# Substitutions in a minibinder against an M67 family metallopeptidase

The starting design was a 90-residue minibinder modelled against an M67 family metallopeptidase from Pseudomonadota. Every structure and binding effect described here was inferred by computation, not observed in an experiment.

Target sequence: MKLILPEALQARIETLACDAFPAECCGLMEGVRGEAAVEVLALHPARNIAPAPDRFEIQPDDHFAALRTARANGRAIVGCYHSHPGGKARPSETDRQGGGEENFVWLIAAPAGSGGPVAVAAFIYSAMSFFPMDLARPAGAGASSQ

Starting design: GARVSDEAIVTRDGRAIRIKLQLDVPDDGERIKRPYILNLHPDETREELIEKLRRLIRAIERAAAGESPAVRRAYERRLEVLRRVLRELR

Co-folded model of the target and the binder:
């Protein structure tokens, strides 16, 4: 399973993660689902209202506003992103205990500090588990560094 | 075909309470597929879950106010389930 993530959107997530450091940032990803790939087309940064620093909780108003905007664009909310400041770009025990929605994409950004570098990885939630996704760029997106 | 599937699963295992709502709207063409899952983490209290649920209900009420009649009816059905769960938790 691939996550098609434009370079500019990944860079924006990395910037948001660095700007929030040492706090967790979060938001929603708007796009389309296919059989072999999920494509991200827009981001919806959101307020993190978690009561503890080791988790995130997206403010519900921000979530429903993103759903409305995605629907108006003929798209879906395909996943979320959040950061692990000073941590690793993989689901934490807290992320695993919180569970999730079937086939929802989780993009995790791990800034080493407020200026980066930022490790990024994506996972699809399925059958109570997170499975790694391959990150790819949109076809015809210009420079391909592979 | 269209179907409405509303499920409030309030399982008490001390780790998470899962409320799964799935609603298909047949006649107006807009499908709201996203269950909103509330999770109670091991170090959160029943009162914190109640506040999460109230916050969710208020957010849906605000979201519904700007929607078409079909989407609004779908949100209202979801609200009925959530309000019942809130009464059972209080």
């Amino acid at each position: 399973m691939k996550l098609i993530l434009p370079e500019a959107l990944q860079a924006r997530i990395e910037t948001l993660a660095c700007d929030a450091f040492p706090a967790e940032c979060c938001g929603l990803m708007e796009g389309v689902r296919g059989e072999a790939a999920v494509e991200v087309l827009a981001l919806h940064p959101a307020r993190n209202i978690a009561p503890a620093p080791d988790r995130f909780e997206i403010q519900p108003d921000d979530h429903f506003a993103a759903l409305r905007t995605a629907r108006a664009n003929g798209r879906a909310i395909v996943g979320c992103y959040h950061s692990h400041p000073g941590g690793k770009a993989r689901p934490s025990e807290t992320d695993r205990q919180g569970g999730g929605e079937e086939n929802f994409v989780w993009l995790i950004a791990a800034p080493a500090g407020s200026g980066g570098p930022v490790a990024v990885a994506a996972f699809i939630y399925s059958a109570m588990s997170f499975f790694p996704m391959d990150l790819a760029r949109p076809a015809g997106a210009g420079a391909s560094s592979q | 075909g269209a179907r409405v599937s509303d499920e409030a699963i309030v399982t008490r295992d001390g780790r998470a309470i899962r409320i799964k709502l799935q609603l298909d709207v047949p006649d107006d063409g807009e499908r709201i597929k996203r269950p909103y899952i509330l999770n109670l983490h091991p170090d959160e209290t029943r009162e914190e879950l109640i506040e999460k649920l109230r916050r969710l209900i208020r957010a849906i009420e605000r979201a519904a106010a700007g929607e078409s009649p079909a989407v609004r009816r779908a949100y209202e059905r979801r609200l009925e389930v959530l309000r019942r769960v809130l009464r059972e938790l209080r």

The binder rested on the target mainly through its first helix and fourth strand. Binder Y36, L56, A59, I60, A63 and Y75 gathered around F64, an aromatic residue on a target helix. Salt bridges bordered this hydrophobic patch: binder K52 and R55 paired with target E57, binder R62 with target D61, and binder E67 with target R71. A binder loop carrying H41, D43 and E44 met the target's own R55.

## K52L

Binder K52, in the first helix, lay against target E57 and formed a salt bridge with it. For this binder, leucine there was predicted to hinder binding severely. No reliable placement on the target emerged. Leucine cannot pair with a carboxylate, so the lost charge is a plausible cause. The starting design remained the current lead.

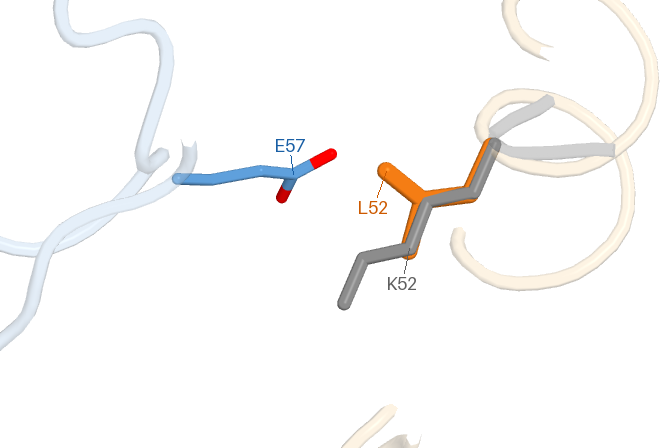
K52L is overlaid on the earlier pose beside target E57, with the old side chain gray, the new one orange and the target residue blue. The close-ups each come from a single predicted structure, whose polar contacts are dashed; the discussion ignores those that don't recur across predictions.

## K52E

The same lysine, the partner of target E57, became glutamate. Edited this way, the binder was expected to bind far less strongly, and its position on the target was uncertain. Bringing two carboxylates together probably turned attraction into repulsion. K52 stayed.

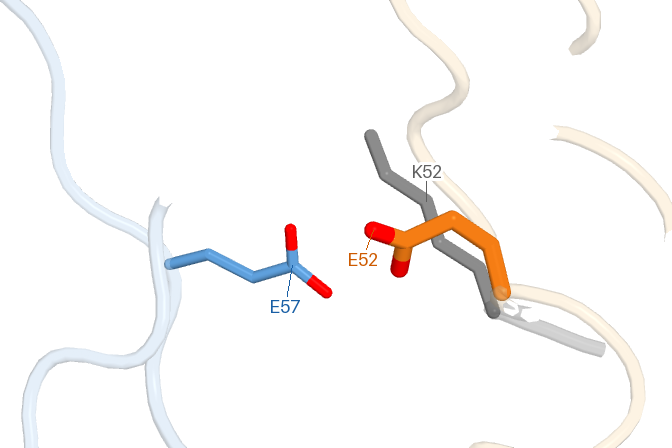
K52E is overlaid on the earlier pose beside target E57.

## Y75L

Binder Y75 reached from the second helix to target F64. In the prediction, replacing it with leucine disfavored complex formation. L75 only grazed F64, and binder L56 and A59 lost their contacts with that ring, although binder Y36 gained target P60 and binder I37 gained target G100. The shorter side chain may have left the cluster around F64 incomplete, and the tyrosine was retained.

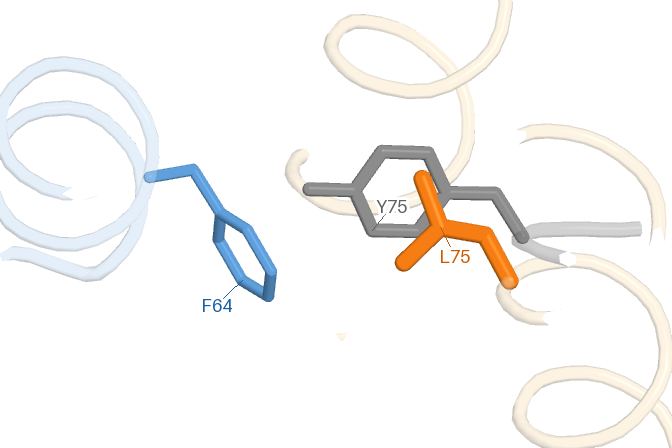
Y75L is shown with target F64.

## L56V

Binder L56, in the first helix, also pressed against target F64. With valine in its place, the binder was predicted to bind about as before. V56 touched target P60 instead. Binder Y36 also reached P60 while binder R55 left it, and binder I37 met target G100 and E101. These shifts may have offset one another. The current lead was unchanged.

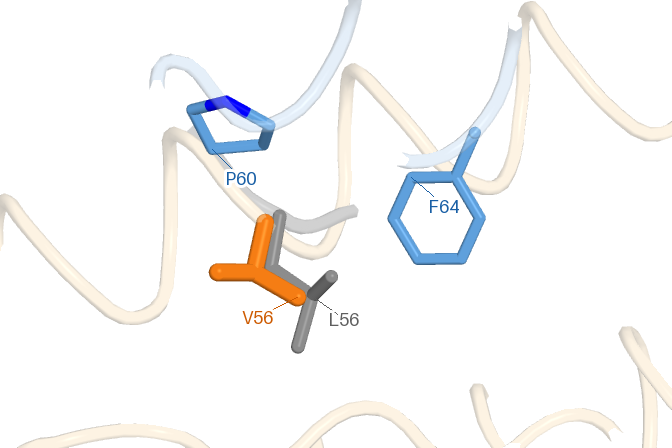
L56V is shown with target P60 and F64.

## H41F

Binder H41 sat in a loop against target R55. The H41F variant was predicted to bind more avidly than the current lead. F41 kept that contact and added target T94. Elsewhere, binder I37 met target G100, and binder R55 lost its salt bridge to target E57. A larger, nonpolar ring probably covered this surface better. This design became the current lead.

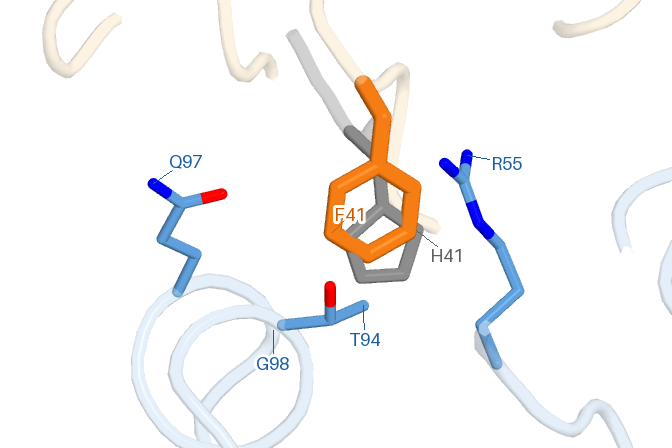
H41F is shown with target R55, T94, Q97 and G98.

## L23E, F41L and E44K

Binder L23, in the third strand, brushed target F64. Binder F41 lay on target R55 and T94, while binder E44 paired with target R55 close to the like charge of target E57. With L23E, F41L and E44K, the modelled complex seemed much more loosely bound, and no dependable arrangement was found.

A charge near the hydrophobic patch, the loss of an aromatic ring and a lysine facing an arginine could each have hurt, but their effects could not be separated. None was kept.

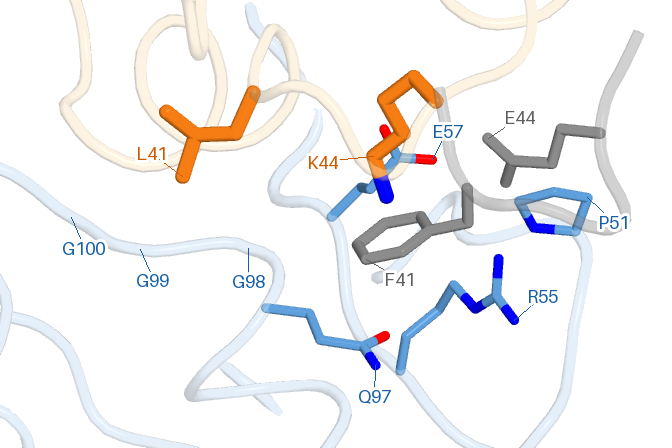
F41L and E44K are overlaid on the earlier pose near target residues including R55, E57, Q97 and G98.

## R34H, P35Q and A65R

In the binder's fourth strand, R34 touched target L67 and formed a salt bridge with target E101, which binder P35 also touched. Binder A65, in the first helix, had no steady partner. Together, R34H, P35Q and A65R were predicted to help binding.

H34 hydrogen-bonded to target H63 and nestled among target H63, L67, I77 and F104. Q35 stayed against E101 and added a backbone hydrogen bond to it, while R65 made no lasting contact. A compact ring may suit that largely nonpolar recess, and replacing proline frees a backbone amide, but no substitution was tested alone. All three entered the current lead.

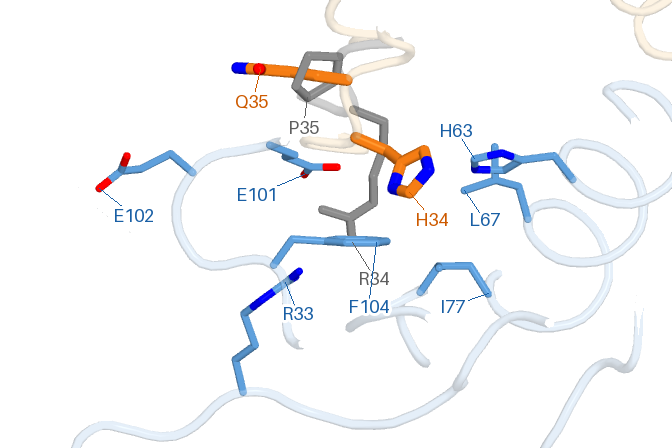
R34H and P35Q are shown with target residues including H63, L67, I77, E101 and F104.

## V25L

Binder V25, in the third strand, had no consistent contact with the target. Given leucine there, the binder was expected to bind more strongly. L25 lay against target R71, and binder D27 gained a salt bridge to that arginine, although binder N39 lost its hydrogen bond to the backbone of target G98. Leucine's extra length probably let it reach the arginine's hydrocarbon stem. V25L was carried forward.

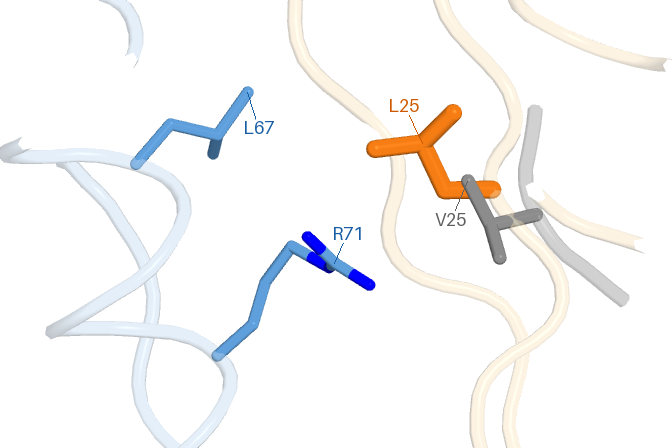
V25L is shown with target L67 and R71.

## K52F

Binder K52, still paired with target E57, was changed to phenylalanine. The computation suggested that this strongly disfavored complex formation. F52 touched target I49, E57 and P60, but the salt bridge was gone. Among other shifts, binder L56 gained target P60 and binder H34 lost target I77. As with leucine and glutamate, losing the positive charge is the likely problem, and extra packing apparently could not compensate. The substitution was dropped.

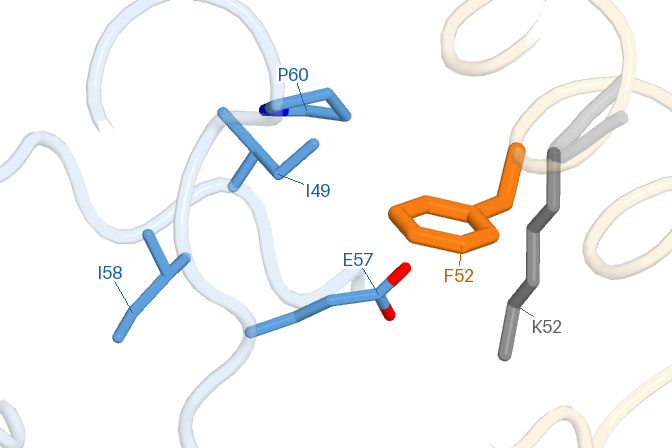
K52F is shown with target I49, E57, I58 and P60.

## Y75D

Aspartate replaced binder Y75, whose ring rested on target F64. Once this change was made, the binder was predicted to bind far more loosely. D75 had no steady target contact, and binder Y36 also came off F64. Binder D27 lost target R71 and binder F41 lost target Q97, though binder E67 gained a salt bridge to target R68. Together with Y75L, this suggests that the position needs a large ring to help enclose F64. Y75 stayed.

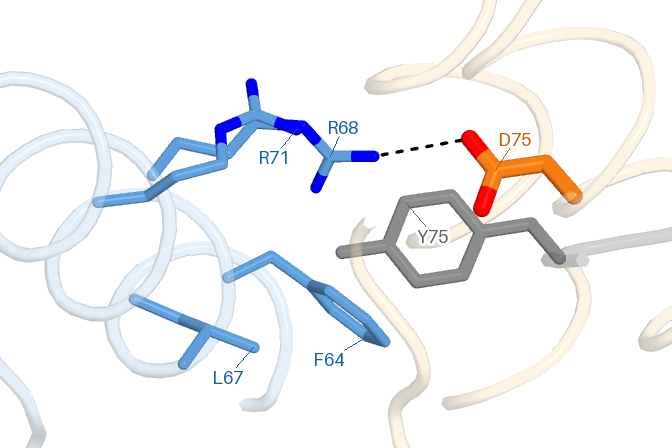
Y75D is shown with target F64, L67, R68 and R71.

## L56E

Binder L56, another neighbor of target F64, became glutamate. This variant was expected to bind much less avidly than the current lead, and it could not be placed with confidence. Since valine had been tolerated in an earlier design, the cost of burying a charge is a likelier explanation than the loss of leucine's exact shape. L56 was retained.

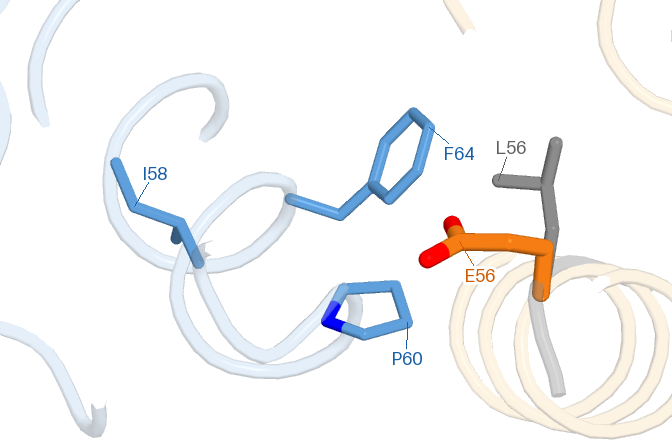
L56E is overlaid on the earlier pose with target I58, P60 and F64.

## K20V, R31H and E80R

Binder K20, in the third strand, skimmed target G100. Binder R31 in the fourth strand and E80 in the second helix had no steady target partners. With K20V, R31H and E80R, the modelled complex seemed about as tightly bound as before.

None of the new side chains held a target contact. Binder R15 gained target Q97, while binder R18 lost its hydrogen bond to that residue's backbone and binder D27 lost its salt bridge to target R71. Peripheral changes may simply have mattered little here. The set was not adopted.

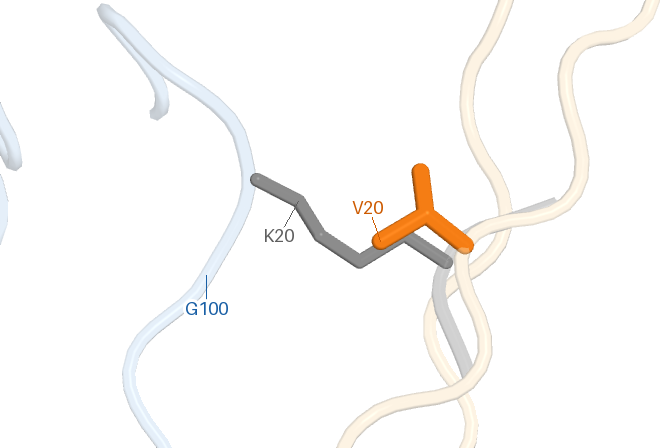
K20V is shown with target G100.

## E67A

Binder E67, in the loop after the first helix, formed a salt bridge with target R71. For this binder, E67A was computed to be roughly binding-neutral. A67 only brushed target R68. Around R71, binder D28 gained a salt bridge and binder P26 a backbone hydrogen bond, while binder D27 lost its bridge and binder I32 its packing. Alternative partners for the arginine may have made E67 dispensable. The current lead stood.

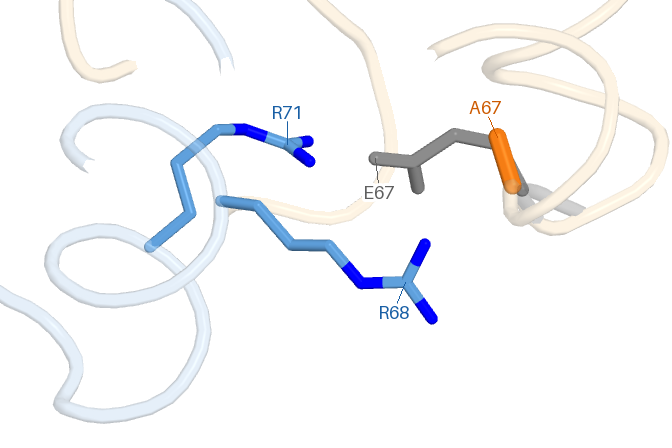
E67A is shown with target R68 and R71.

## Q22N, R31H and E80R

Binder Q22, in the third strand, lacked a steady target contact, as did binder R31 and E80. Edited by Q22N, R31H and E80R, the binder was predicted to bind more strongly.

The new residues were likewise without lasting contacts, although binder N39 regained its hydrogen bond to the backbone of target G98. Direct contacts at the substituted sites do not explain the gain. R31H and E80R had also appeared in the neutral design with K20V, but Q22N was never tested alone, so the credit belongs to the set. All three were carried forward.

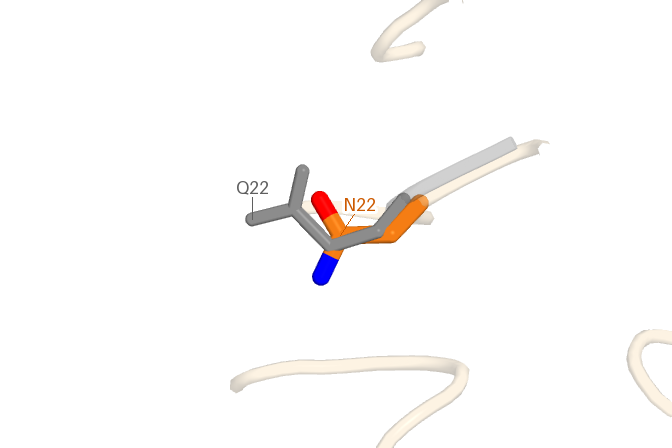
Q22N is shown with no target residue near enough to be drawn.

## A59M

Binder A59, in the first helix, sat against target P60 and D61. Methionine there was predicted to disfavor complex formation heavily, and no trustworthy bound arrangement emerged. The helix probably approaches the target too closely at this point to accommodate a long side chain. Alanine was kept.

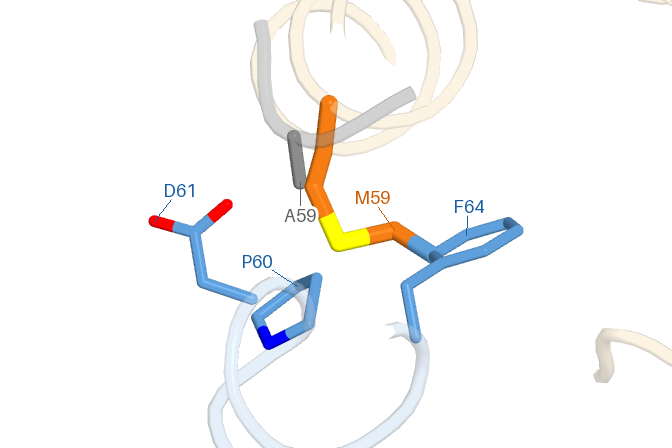
A59M is shown with target P60, D61 and F64.

## I37N

Binder I37, in the fourth strand, lay over target G100. Once it became asparagine, the binder was expected to bind more loosely. N37 still touched G100, so the contacts alone do not account for the decline, though a polar amide may be costlier to shield from water. I37 was retained.

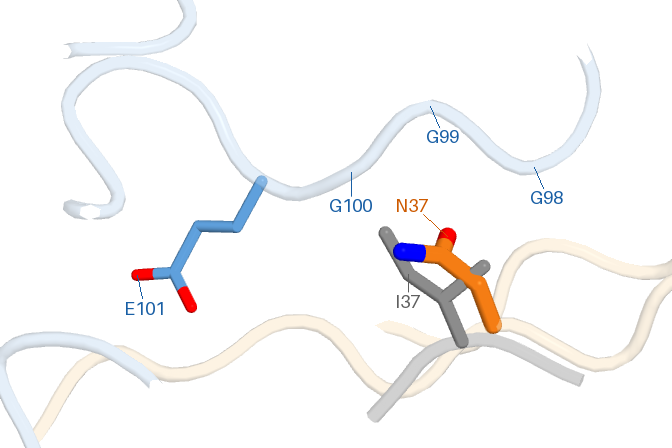
I37N is shown with target G98, G99, G100 and E101.

## The resulting design and what the target wants

The best design overall came from the Q22N, R31H and E80R step and also carried V25L, R34H, P35Q, H41F and A65R. It was predicted to bind far better than the starting design, with a confidently modelled interface.

Final design: GARVSDEAIVTRDGRAIRIKLNLDLPDDGEHIKHQYILNLFPDETREELIEKLRRLIRAIERAARGESPAVRRAYERRLRVLRRVLRELR

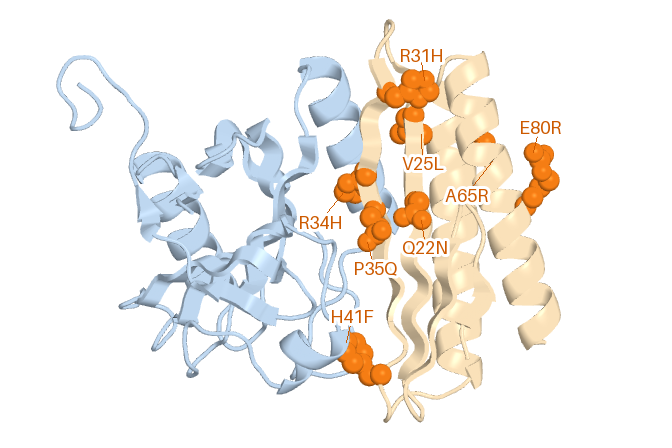
The whole final complex is shown with the target pale blue, the binder pale orange and the side chains that differ from the start as orange spheres.

The predictions favor a hydrophobic enclosure for target F64, supplied here by binder L23, Y36, L56, I60, A63 and Y75. Within it, they prefer tyrosine to smaller residues at position 75 and accept leucine or valine at 56. Nearby, they favor a positive charge at binder position 52 for target E57 and a small residue at 59 against target P60 and D61.

Toward the edges, the predictions favor binder F41 against target R55 and T94, binder L25 against target R71, and nonpolar binder I37 over target G100. Binder H34 and Q35, facing target H63 and E101, have support only as part of a group. Binder D43 and E44 remained paired with target R55 and binder R62 with target D61, though none was tested alone, whereas the salt bridge from binder E67 appeared replaceable.

The binder changes to avoid, on these predictions, are removing or reversing the charge at 52, placing acidic residues beside target F64, adding bulk at 59 and putting a polar amide at 37.